User: The target is the Hpt domain protein from Leptonema.

Target sequence: MSRIRLEVSKELEDIMPLFLDTVSKNISSIHDALQSGDFETVRTLGHRMKGAGGGYGFDRVTELGREIEIAAKESNAARCRSLNEELSQLMANTDIVFVDKPL

Starting nanobody, numbered sequentially: QVQLQESGGGLVQAGDSLRLSCAASGRTSSIGAMGWFRQAPGKEREFVAGIGRSGRRTHYADFVKGRFTISRDNVKNTVYLQMNSLKPEDTAVYYCAADLFNIFGVDPEYVDYWGQGTQVTVSS

All structures and outcomes here are computational predictions of the interface, not measurements.

The first round mutates the nanobody with S54Y/F104N, in CDR2 and CDR3. The start has no reliable pose, so the old contacts are unknown. What happens?

Advisor: The pair scores far above the start and becomes the working design. Y54 hydrogen-bonds to the backbone of target E11 and rests against L12 and L103, while N104 grazes target G54 and G55. The tyrosine plausibly supplies an anchor, though neither mutation is tested alone.

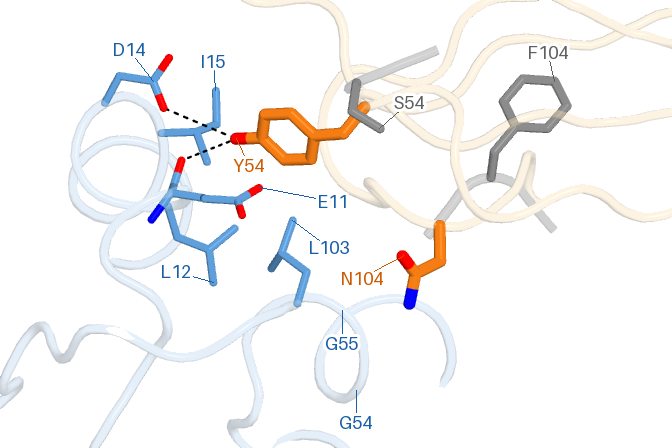
S54Y/F104N near target E11, L12, G54, G55 and L103, with old side chains gray, new ones orange and target residues blue. Here and below, any dashes link polar atoms that lie close in one sampled model; the description keeps to bonds found in a majority of the models.

User: What about F101T/D107N in CDR3? F101 contacts target F19, T22, V23, R48, M49 and A52, and its backbone bonds to Y56. D107 hydrogen-bonds to target H47.

Advisor: This ranks far lower than the working design. No dependable pose emerges, perhaps because threonine cannot cover the largely nonpolar patch, although removing the aspartate's charge may also matter.

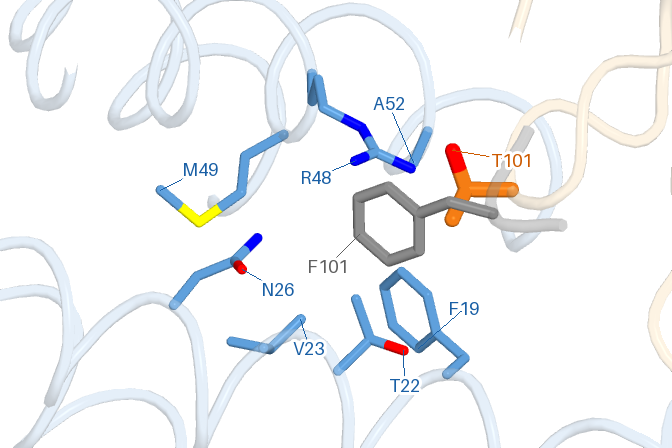
F101T beside target F19, T22, R48 and A52.

User: And S30I/Y54D? S30, in CDR1, brushes target I15 and L18, while Y54 holds target E11, L12 and L103.

Advisor: It underperforms in silico. I30 meets target L18, but D54 keeps only L103, and binder D99 loses its salt bridge to target R48. A carboxylate probably suits the leucines and nearby acids poorly.

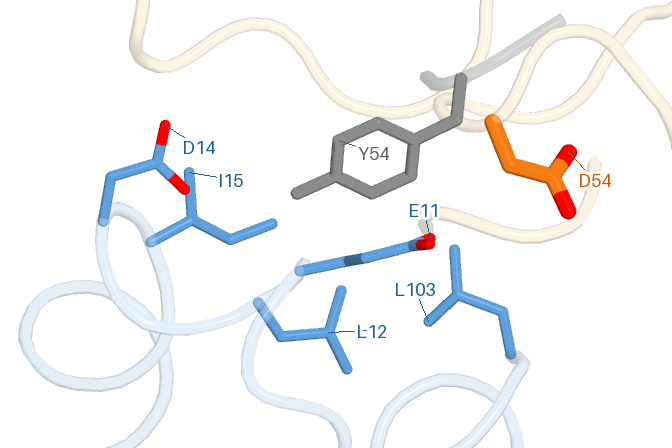
Y54D beside target E11, L12 and L103.

User: Y54S/F101M replaces both rings, one by the target's leucines and one by its F19. How does it fare?

Advisor: It is computed to be unfavorable. S54 has no stable contact, and M101 keeps much of the patch but drops target V23 and M49. Neighboring CDR3 contacts shift, and the D99 bridge disappears. Lost aromatic packing at either position could be responsible.

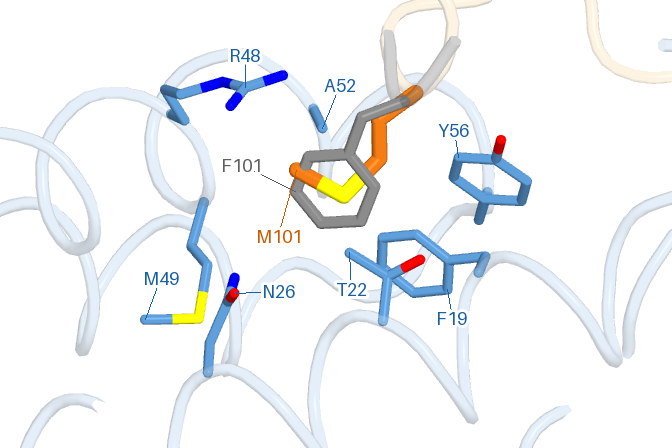
F101M among target F19, T22, A52 and Y56.

User: What of F101H/Y110L? F101 covers that same patch, and Y110 in CDR3 lies against target R48.

Advisor: The pair is predicted to be very damaging. H101 retains only target T22 and the backbone bond to Y56, while L110 touches target H47 and R48. Binder D99 loses its bridge, and N102 leaves target A52. Histidine may be too polar here, though L110 could share the blame.

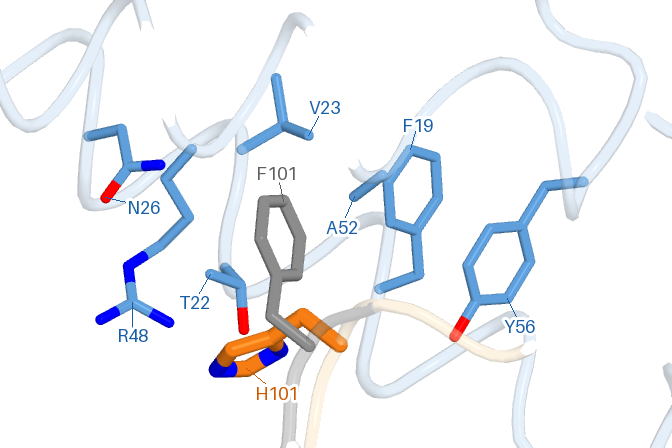
F101H near target F19, T22 and Y56.

User: How about Y54W/D112W? Y54 bonds to target E11 beside the leucines, and D112 in CDR3 forms a salt bridge with target R48.

Advisor: It scores far below the working design. W54 touches target L12, I15 and L103 but lacks the hydrogen bond. W112 leans on target R48, which loses its bridges to both binder acids. Added bulk apparently cannot replace these polar interactions.

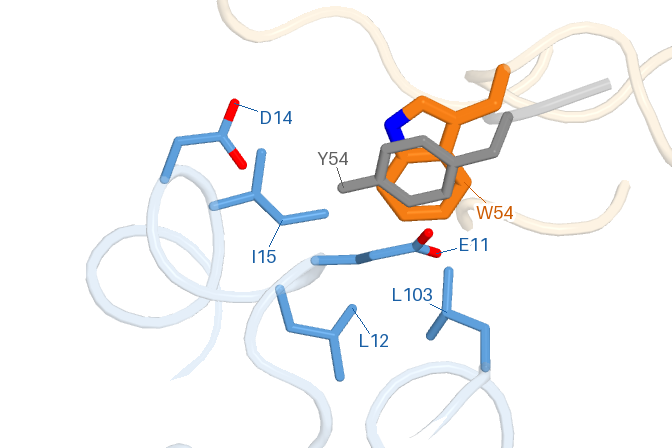
Y54W beside target L12, I15 and L103.

User: Y54G/D99E changes that tyrosine along with the CDR3 aspartate paired with target R48. What follows?

Advisor: The variant ranks far lower. Binder G54 hardly reaches target L103, and E99 finds no steady partner, although binder I103 gains target L12. Losing the tyrosine's packing and hydrogen bond is a likely cost.

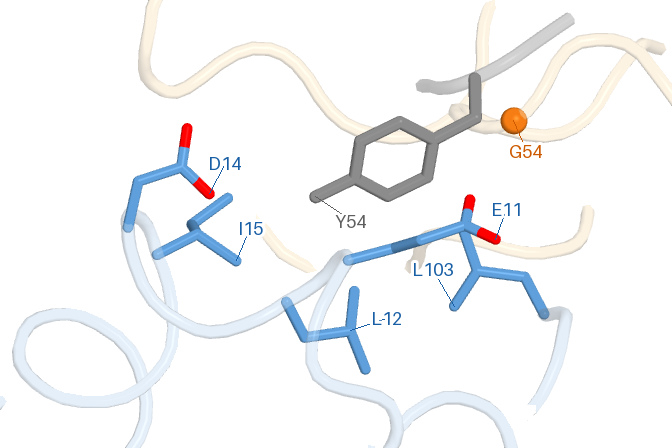
Y54G near target E11, L12 and L103.

User: And D99N alone, at that same salt bridge to target R48?

Advisor: It outperforms the working design in silico and is carried forward. N99 makes no lasting target contact. Binder F101 shifts from target V23, R48 and M49 toward I15 and L18, and binder I103 gains target L12. The bridge seems dispensable, perhaps because the loop settles better onto nonpolar surface.

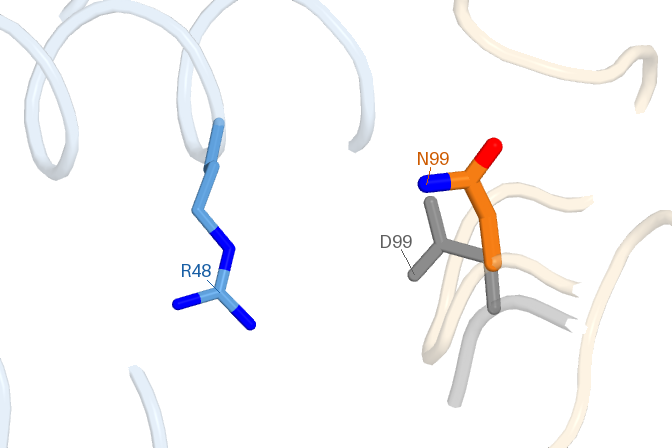
D99N with target R48.

User: What does S29R/N102M do? S29 in CDR1 skims target I15 and L18, and N102 in CDR3 sits on target A52.

Advisor: It is predicted to be advantageous, and both mutations join the working design. R29 only grazes target D14, I15 and L18, whereas M102 covers target G51 and A52. Methionine may fit the flat surface these small residues leave, but its contribution is not isolated.

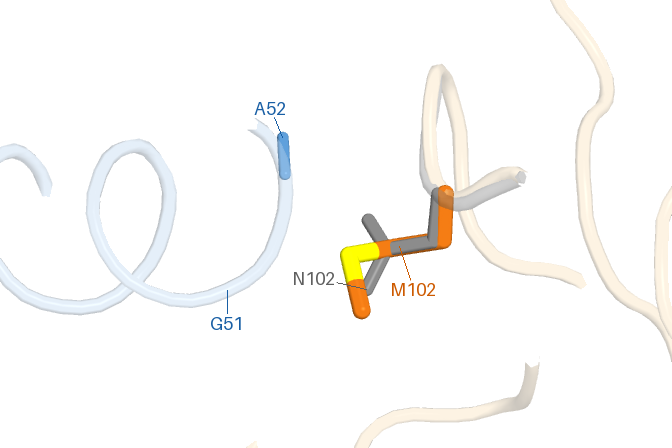
N102M beside target G51 and A52.

User: E109 in CDR3 rests against target H47. What about E109D?

Advisor: It is predicted to be tolerated, ranking about level, and the working design keeps E109. The shorter aspartate scarcely reaches H47, suggesting that this packing contributes little.

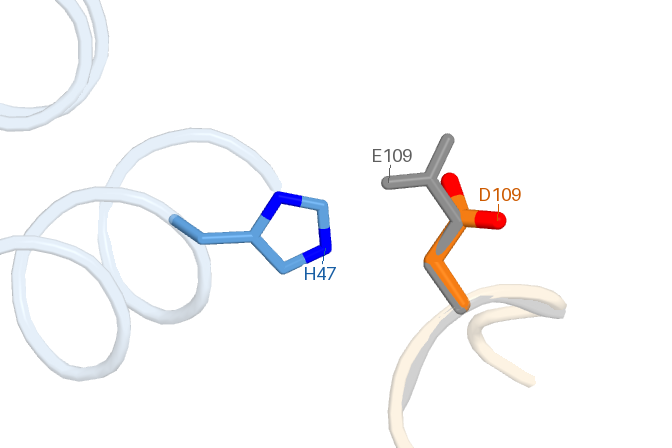
E109D with target H47.

User: And Y54G/F101V? Y54 now also hydrogen-bonds to target D14, while F101 lies on target I15, L18, F19 and T22.

Advisor: This underperforms badly in silico. Binder G54 just brushes target L103, and V101 keeps target L18, T22 and the bond to Y56. Binder E109 gains a bridge to target R43 but approaches the like-charged E40. The smaller residues probably leave both patches underfilled.

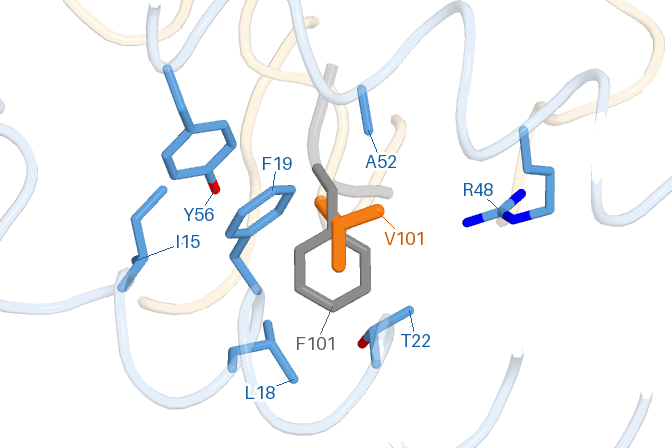
F101V among target I15, L18, F19 and T22.

User: I31 in CDR1 lightly touches target I15. How does I31V compare?

Advisor: It scores about the same, so I31 stays. Valine has no persistent target contact, which suggests that the original touch is marginal.

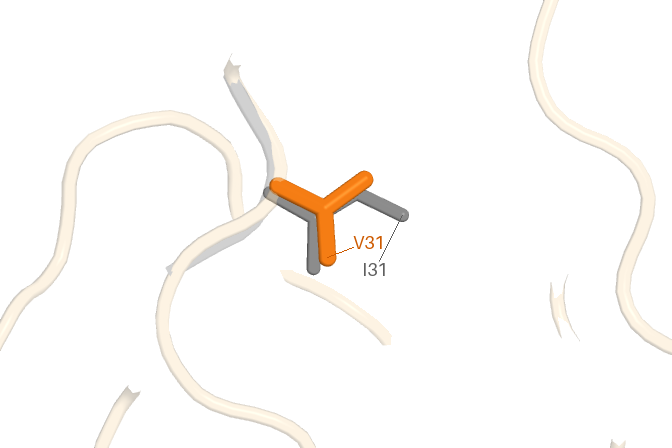
I31V, with no target residue close enough to draw.

User: R53 in CDR2 forms a salt bridge with target D14 and packs against I15. What about R53Y?

Advisor: That is computed to be strongly unfavorable. Y53 contacts target L12 and I15, but the bridge is gone, and binder Y54 also loses its bond to D14. Extra packing seems a poor exchange for pairing with that acid.

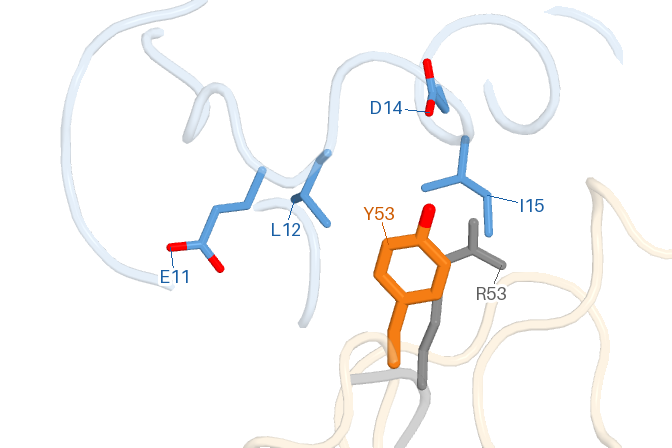
R53Y near target L12, D14 and I15.

User: What about I31S/R56G? I31 grazes target I15, and R56 in CDR2 pairs with target E11.

Advisor: It ranks far lower, and the nanobody cannot be placed reliably. Glycine removes a salt bridge and may loosen the loop, though serine at 31 could also disturb the binder.

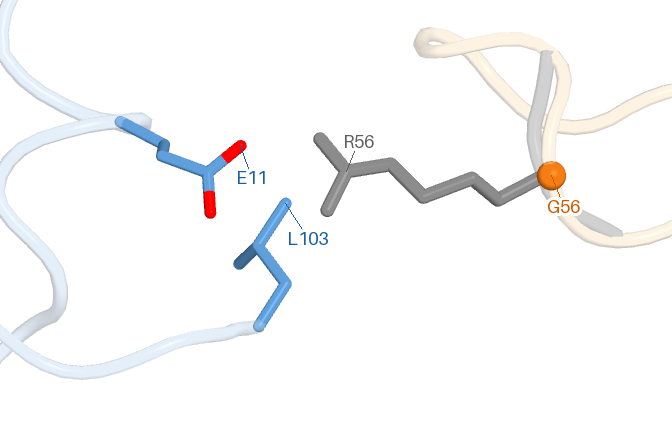
R56G laid onto the earlier design's pose, near target E11 and L103.

User: And R29Y/R53P? R29 skims target D14, I15 and L18, while R53 bridges to D14.

Advisor: The pair scores far below the working design, with no trustworthy pose. Proline removes the charge and constrains the backbone, a plausible cost given R53Y, although Y29 may contribute.

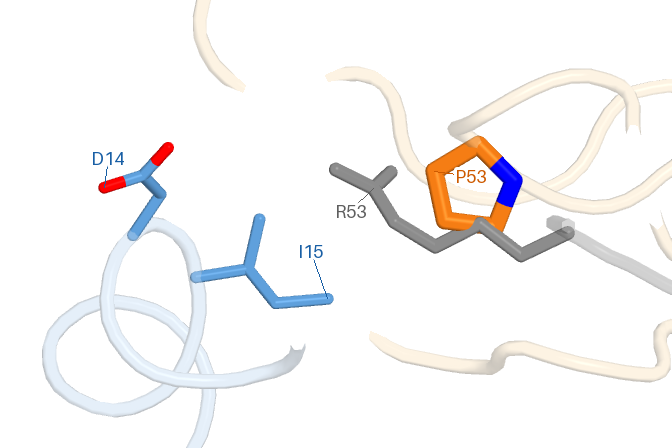
R53P beside target D14 and I15.

User: How does D107S/E109T fare? Both CDR3 acids lie against target H47, and D107 hydrogen-bonds to it.

Advisor: It is predicted to be highly damaging. The pose is too uncertain to assign contacts. Since E109D is tolerated, losing the D107 bond or the loop's negative charge is a likelier cause than lost packing at 109.

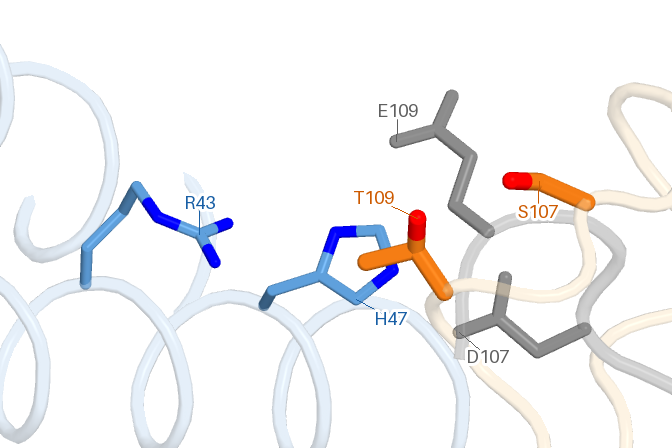
D107S/E109T laid onto the earlier design's pose, near target R43 and H47.

User: Which design is best overall, and what does this target want?

Advisor: The best is S29R/S54Y/D99N/N102M/F104N, which ranks far above the start and has a confidently predicted interface.

Final sequence: QVQLQESGGGLVQAGDSLRLSCAASGRTRSIGAMGWFRQAPGKEREFVAGIGRYGRRTHYADFVKGRFTISRDNVKNTVYLQMNSLKPEDTAVYYCAANLFMINGVDPEYVDYWGQGTQVTVSS

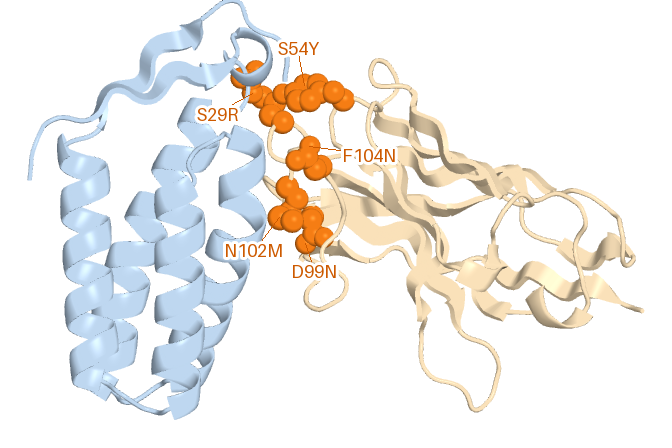
The final complex, target pale blue and binder pale orange, with side chains that differ from the start as orange spheres.

In CDR2, the predictions favor arginines at 53 and 56 to pair with target D14 and E11, and tyrosine at 54 to combine hydrogen bonding with packing against the target's leucines.

In CDR3, they favor phenylalanine at 101 on target I15, L18, F19 and T22, with nonpolar M102 over target G51 and A52, and I103 against target L12, G55 and Y56. Binder acids D107 and E109 meet target H47, while Y110 and D112 engage target R48. At binder 99, neutral asparagine is preferred even though it gives up a salt bridge.

Small trims at binder 31 and 109 appear neutral. The predictions disfavor replacing R53, as well as variants that replace Y54 or F101 or strip the charges at 56, 107, 109 or 112, though the evidence for those comes from paired mutations.